Target, a bacterial BAG domain-containing protein: MSKEIEEIRSQIDGLVEKVADLAMQDLRDTISAGEEKSSFKEKQLVRVRRSLEKASHLLLGLDE

Starting nanobody, numbered sequentially rather than by an antibody scheme: QVQLVESGGGSVQPGGSLRLSCVVSGYTISGATMGWFRQVPGKGLEWVSGIRGSRGSAYYADSVKGRFTISQDNAKNTVYLQMNSLKPEDTAMYYCAALIFYPGGDSYYVYWGKGTQVTVSS

All structures and binding effects here are computed predictions, not experimental measurements.

## Variant 1

What does p.Tyr108Phe, in the binder's CDR3 loop, do to the starting design?

Prediction: The modelled interface deteriorates. Tyr108 rests against target Ala23, Glu42 and Leu45, and its backbone hydrogen-bonds to Glu42. With phenylalanine, the binder cannot be placed reliably. Only the hydroxyl is removed, so these contacts do not readily explain the loss. The starting design remains the running best.

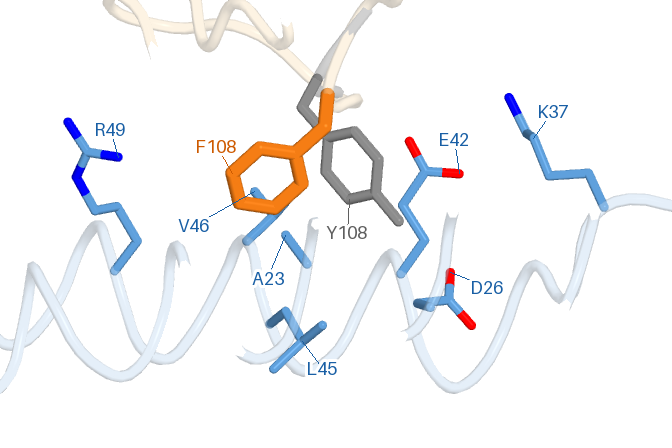
The p.Tyr108Phe edit near target Ala23, Glu42 and Leu45, with the old side chain gray, the new one orange and target residues blue. In every panel, a dashed line is a polar contact in that particular model; the text follows the consensus of the predictions, so the two can differ.

## Variant 2

How does the CDR2 pair p.Arg52Ser + p.Tyr59Glu fare?

Prediction: Predicted binding is stronger. Arg52 lies against target Asp21, whereas Ser52 only grazes Glu17 and Asp21. Binder position 59 trades a faint contact with target Asp21 for one with Arg28, and binder Thr33 leaves target Ala20. Glutamate may complement the positive Arg28, but these sparse contacts explain little, and neither edit is isolated. Both enter the running best.

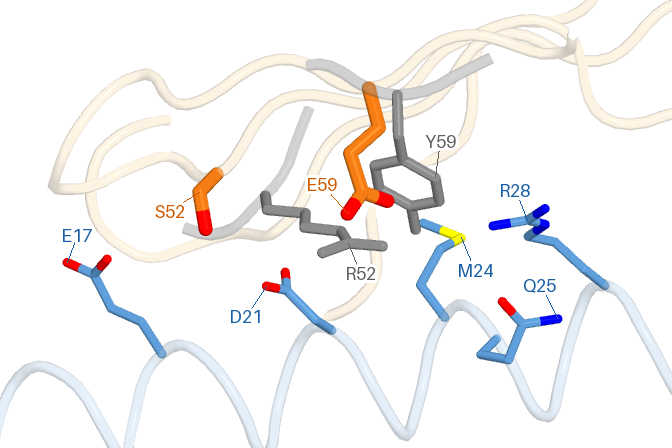
The p.Arg52Ser + p.Tyr59Glu edits with target Glu17, Asp21 and Arg28.

## Variant 3

What follows from p.Ser52Arg + p.Tyr108Ser?

Prediction: The modelled interface deteriorates sharply, and neither edit is kept. Arginine returns to CDR2, while serine removes the CDR3 ring that covers target Ala23, Glu42 and Leu45. No dependable pose emerges. Lost packing is a plausible cause, though the arginine may contribute.

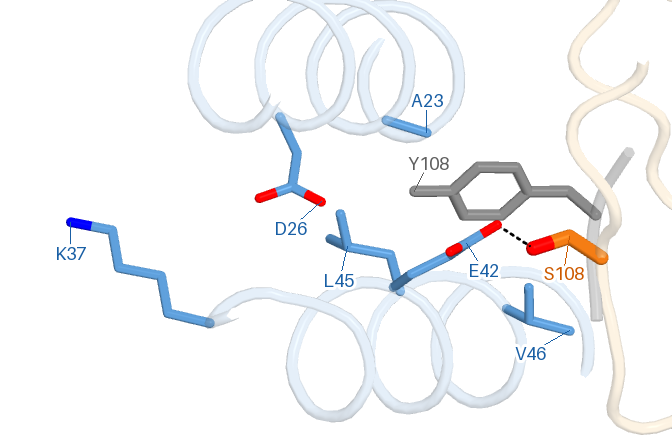
The p.Tyr108Ser edit beside target Ala23, Glu42 and Leu45.

## Variant 4

With Ser52 and Glu59 in the binder, what is the effect of p.Tyr108Phe?

Prediction: Predicted binding is again weaker, so tyrosine stays. Its contacts with target Ala23, Glu42 and Leu45 give way to an uncertain placement. The preference for tyrosine over its less polar relative survives the CDR2 changes.

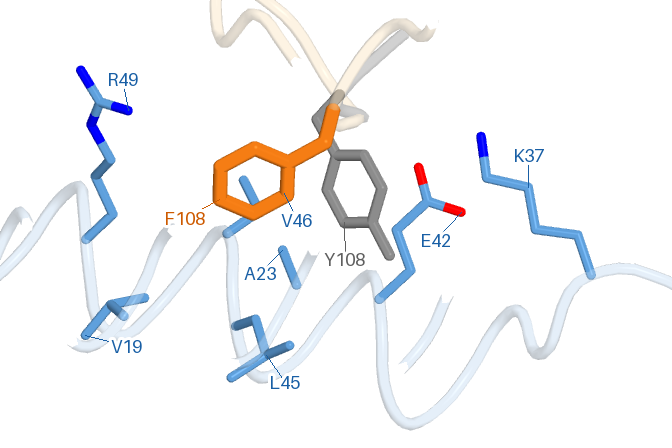
The p.Tyr108Phe edit among target Ala23, Glu42, Leu45 and Val46.

## Variant 5

How does CDR3 respond to p.Leu99Met + p.Ser107Tyr?

Prediction: Much weaker binding is predicted, and the running best stands. Leu99 sits against target Ala23 and Met24, and Ser107 hydrogen-bonds to target Glu42; the variant has no trustworthy pose. Flexible methionine may fit the nonpolar patch less well, or tyrosine may be too long to reproduce serine's bond.

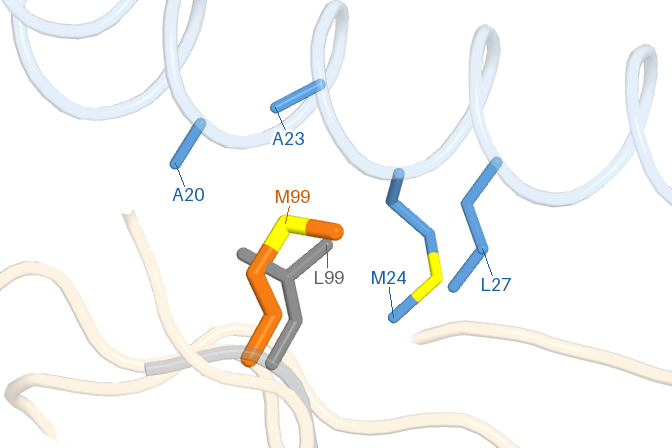
The p.Leu99Met edit with target Ala20, Ala23, Met24 and Leu27.

## Variant 6

What happens with p.Thr33Tyr + p.Gly105Arg + p.Tyr108Arg, spanning CDR1 and CDR3?

Prediction: The modelled interface deteriorates, and the edits are dropped. Tyr33 keeps threonine's contact with target Met24. Arg108 forms salt bridges with target Asp26 and Glu42 and bonds to the Ala23 backbone, while binder Arg55 gains bridges to target Glu17 and Asp21.

However, Arg108 no longer covers target Leu45, and Arg105 loses glycine's backbone bond to target Arg50. Binder Phe37, Phe101 and Ser107 also lose interactions with target Met24, Val46 and Glu42, respectively. The new charge pairs apparently cannot repay these losses.

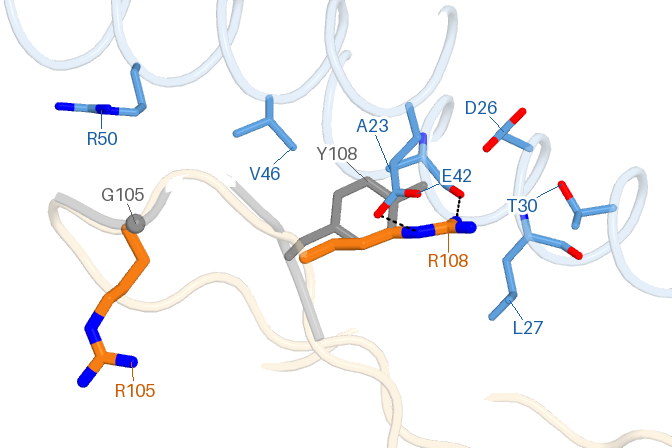
The p.Gly105Arg + p.Tyr108Arg edits with target Ala23, Asp26, Glu42 and Arg50.

## Variant 7

How does p.Thr33Ile + p.Ser107Glu + p.Tyr108Leu compare with the running best?

Prediction: Predicted binding is far weaker, and nothing carries forward. Thr33 contacts target Met24, and Ser107 and Tyr108 both bond to target Glu42. The replacements cannot be positioned with confidence. Glu107 could repel Glu42, although losing the neighbouring aromatic ring or enlarging the CDR1 residue could also matter.

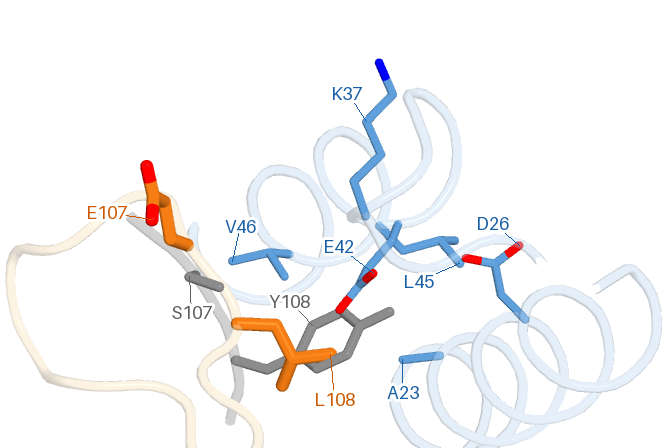
The p.Ser107Glu + p.Tyr108Leu edits near target Ala23, Glu42 and Leu45.

## Variant 8

What comes of p.Gly104Ala + p.Asp106Gly in CDR3?

Prediction: The modelled interface deteriorates greatly, leaving the running best unchanged. Both original residues hold target Arg50, Gly104 through a backbone hydrogen bond and Asp106 through a salt bridge. The variant finds no reliable binding position. Removing the carboxylate rules out that bridge, and relocating a glycine may alter how the loop bends.

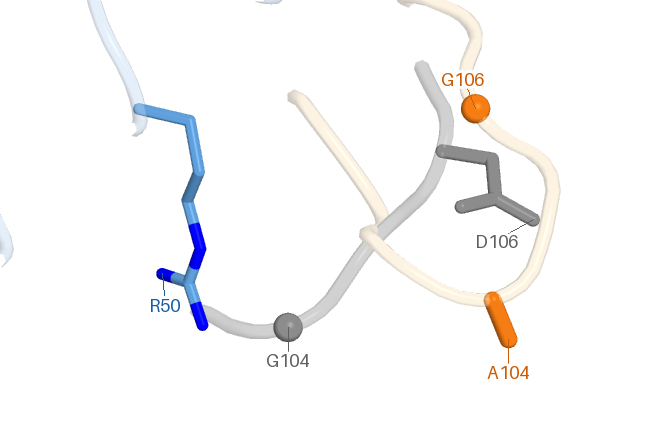
The p.Gly104Ala + p.Asp106Gly edits beside target Arg50.

## Variant 9

What does p.Gly35Ile + p.Ser52Lys + p.Asp106Trp, one edit in each CDR, do?

Prediction: Binding is expected to be much weaker, so all three are discarded. Gly35 only brushes target Met24, and Ser52 skims target Glu17 and Asp21; larger residues may crowd these sites. Tryptophan also cannot replace Asp106's salt bridge to target Arg50. With the new pose uncertain, either explanation remains an inference.

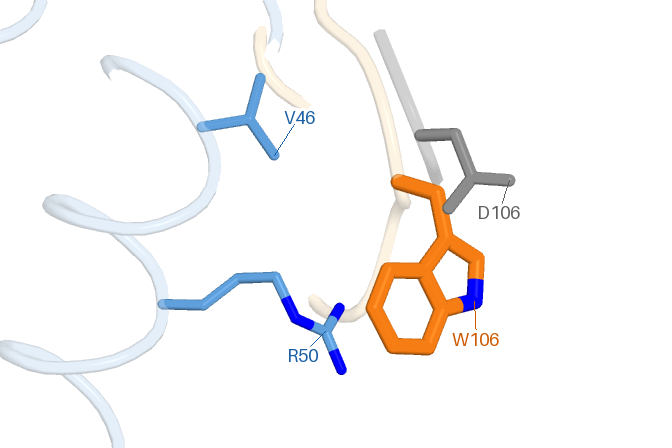
The p.Asp106Trp edit with target Val46 and Arg50.

## Variant 10

What is the effect of p.Gly53Gln alone, in CDR2?

Prediction: The modelled interface improves. Gly53 makes no lasting contact, but Gln53 lies against target Glu17 and bonds through its backbone to Asp21. Neighbouring binder Ser54 gains packing with target Glu17 and Lys18, plus its own backbone bond to Asp21. Glutamine may both add surface and settle the loop against the helix, outweighing the loss of binder Tyr108's backbone bond to target Glu42. The edit joins the running best.

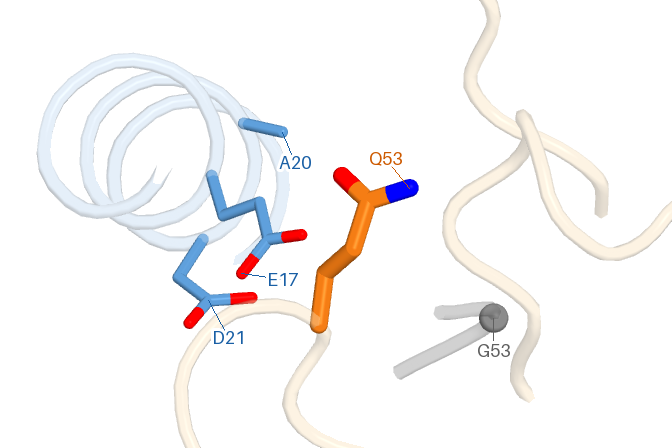
The p.Gly53Gln edit near target Glu17, Ala20 and Asp21, with the earlier binder overlaid on the variant's pose.

## Variant 11

How does the binder fare with p.Thr33Leu + p.Ser52Asn + p.Phe101Ala?

Prediction: Predicted binding becomes far weaker, and the edits are set aside. In the running best, Thr33 touches target Met24, Ser52 now hydrogen-bonds to target Asp21, and CDR3's Phe101 spans target Ala20, Ala23, Val46 and Arg49. The variant's placement is unresolved. Alanine probably leaves that broad patch uncovered, though the other edits may share responsibility.

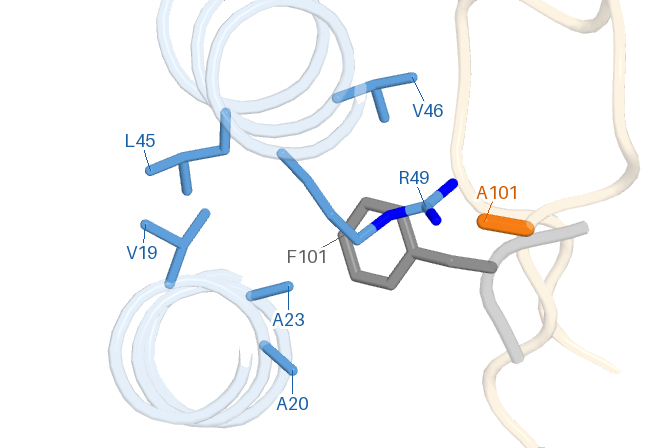
The p.Phe101Ala edit among target Ala20, Ala23, Val46 and Arg49.

## Variant 12

What results from p.Arg55Ile + p.Leu99Ser + p.Gly104Ser?

Prediction: The modelled interface deteriorates severely, so the running best holds. Arg55 and Gly104 now make only glancing contact with target Asp21 and Arg50, respectively, whereas Leu99 nestles against target Ala23 and Met24. A small polar serine at that nonpolar patch is a likely liability, but there is no dependable pose or single-edit comparison to confirm it.

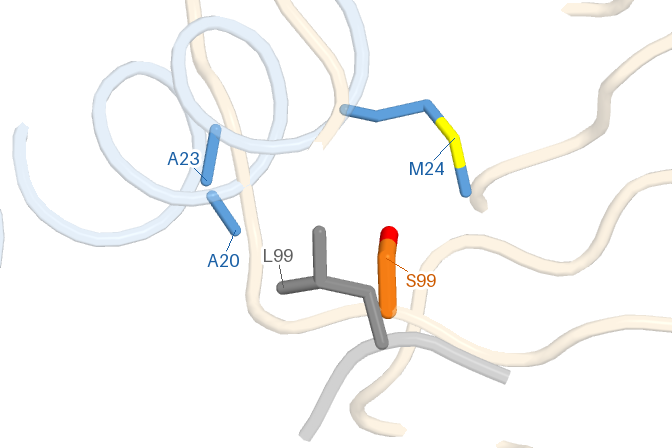
The p.Leu99Ser edit near target Ala20, Ala23 and Met24, with the variant overlaid on the earlier design's pose.

## Variant 13

Where does p.Ser54Phe + p.Glu59Tyr + p.Phe101Tyr leave the design?

Prediction: Far weaker binding is predicted, and none of the edits is retained. Phe54 lacks the hydroxyl with which serine bonds to target Asp21, and Tyr59 cannot make the salt bridge that Glu59 now forms with target Arg28. Tyr101 brings a polar group to the largely nonpolar patch around target Ala20, Ala23 and Val46. No convincing pose forms, and the costs cannot be separated.

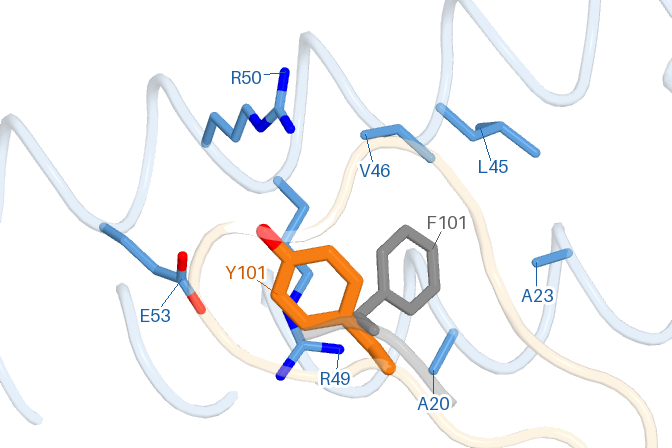
The p.Phe101Tyr edit with target Ala20, Ala23, Val46 and Arg49.

## Variant 14

What do the adjacent CDR2 edits p.Gln53Lys + p.Ser54Trp + p.Arg55Ser do?

Prediction: Predicted binding is stronger. Lys53 keeps glutamine's packing with target Glu17, adds a salt bridge to it and reaches Ala20. Trp54 gives up serine's side-chain bond but covers target Gly14 as well as Glu17 and Lys18. Both retain backbone bonds to target Asp21, while Ser55 sheds arginine's marginal contact there. Charge pairing and broader packing plausibly explain the gain, and the three edits enter the running best together.

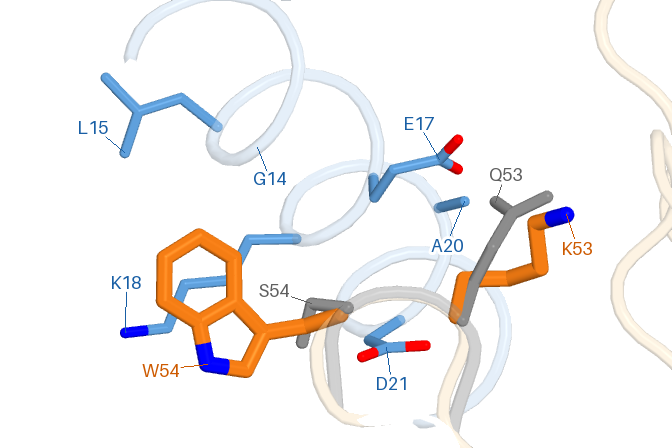
The p.Gln53Lys + p.Ser54Trp edits with target Gly14, Glu17, Lys18 and Asp21.

## Variant 15

How does p.Ser107Asn in CDR3 affect the interface?

Prediction: Predicted binding is essentially unchanged. Asn107 touches target Glu42 without serine's hydrogen bond, while binder Tyr108 regains its backbone bond to that glutamate. One bond may compensate for the other. The running best keeps serine.

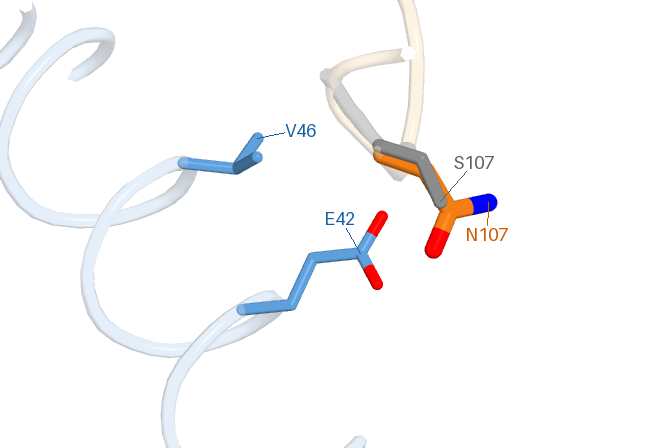
The p.Ser107Asn edit beside target Glu42 and Val46.

## Variant 16

What happens when CDR3 takes p.Gly104Asp + p.Gly105Lys + p.Tyr108Pro?

Prediction: The modelled interface holds about level, and the edits are not adopted. Asp104 still only grazes target Arg50, Lys105 preserves the backbone bond to it, and binder Pro103 adds another. Pro108 touches target Glu42 but leaves Ala23 and Leu45; binder Lys53 loses its salt bridge and Ser107 its hydrogen bond. The extra hold on Arg50 may offset some of this. Evidently Tyr108 can be replaced when other loop residues change too.

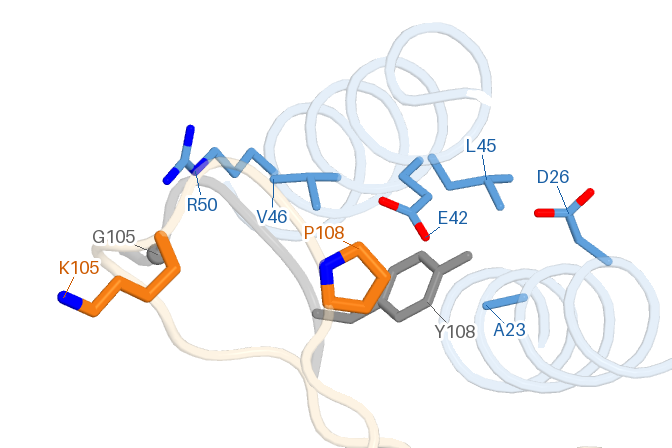
The p.Gly105Lys + p.Tyr108Pro edits with target Ala23, Glu42, Leu45 and Arg50.

## Variant 17

With Lys53 and Trp54 in the binder, how does p.Tyr108Phe fare?

Prediction: Predicted binding is much weaker, and tyrosine is retained. Phe108 still meets target Ala23 and Leu45 but exchanges Glu42 for Val46. The binder shifts: Lys53 loses its bridge to target Glu17, and both Lys53 and Phe101 leave target Ala20. The less polar ring may prefer a different seat, disturbing contacts as far away as CDR2.

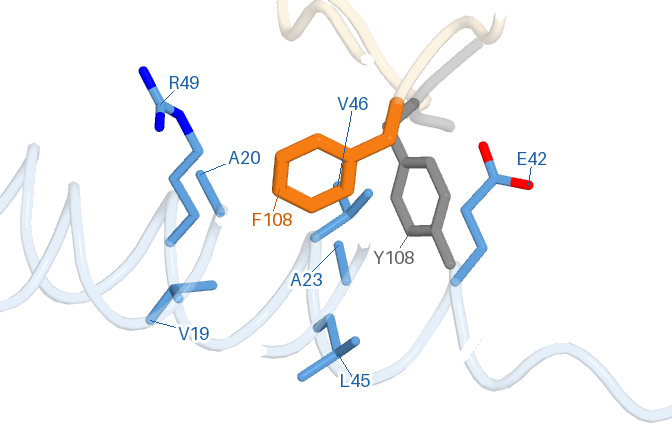
The p.Tyr108Phe edit with target Ala20, Ala23, Glu42, Leu45 and Val46.

## The resulting design

Variant 14 is the overall best, with a confidently modelled interface and far stronger predicted binding than the start. It carries p.Arg52Ser + p.Gly53Lys + p.Ser54Trp + p.Arg55Ser + p.Tyr59Glu.

Final sequence: QVQLVESGGGSVQPGGSLRLSCVVSGYTISGATMGWFRQVPGKGLEWVSGISKWSGSAEYADSVKGRFTISQDNAKNTVYLQMNSLKPEDTAMYYCAALIFYPGGDSYYVYWGKGTQVTVSS

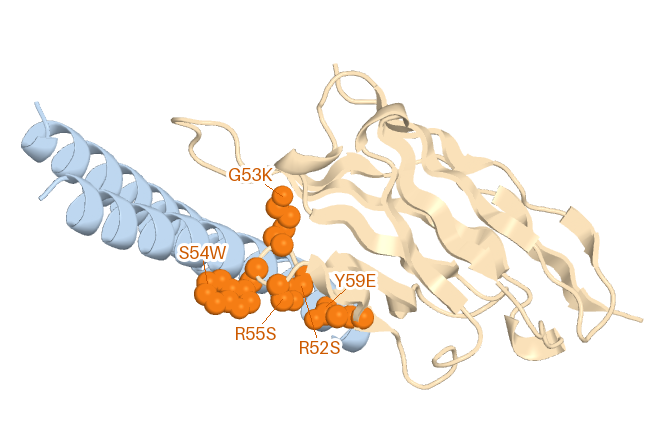
The whole final complex, with the target pale blue, the binder pale orange and side chains that differ from the start as orange spheres.

## What this target wants

The predictions favor a nonpolar core with polar partners around it. Binder Leu99 and Phe101 supply aliphatic and aromatic bulk over target Ala20, Ala23, Met24 and Val46. Binder Phe37, Leu45, Trp47, Val110 and Trp112 extend the packing across target Leu27, Arg28 and Ile31, although no variant tests them.

All the predicted gains come from CDR2. The favored combination has a small hydrogen-bonding residue at 52, a long positive side chain at 53 and a broad aromatic at 54, together engaging target Glu17 and Asp21, plus an acid at 59 facing target Arg28. In CDR3, the predictions favor keeping Asp106 and backbone bonding at target Arg50, with a small polar residue at 107 and tyrosine at 108 beside target Glu42.

The clearest edit to avoid is p.Tyr108Phe, which weakens predicted binding in every background tried. Combined edits also caution, less directly, against shrinking binder Leu99 or Phe101, removing Asp106's charge, putting a bulky or acidic residue at 107, or adding salt bridges at the expense of existing packing and hydrogen bonds.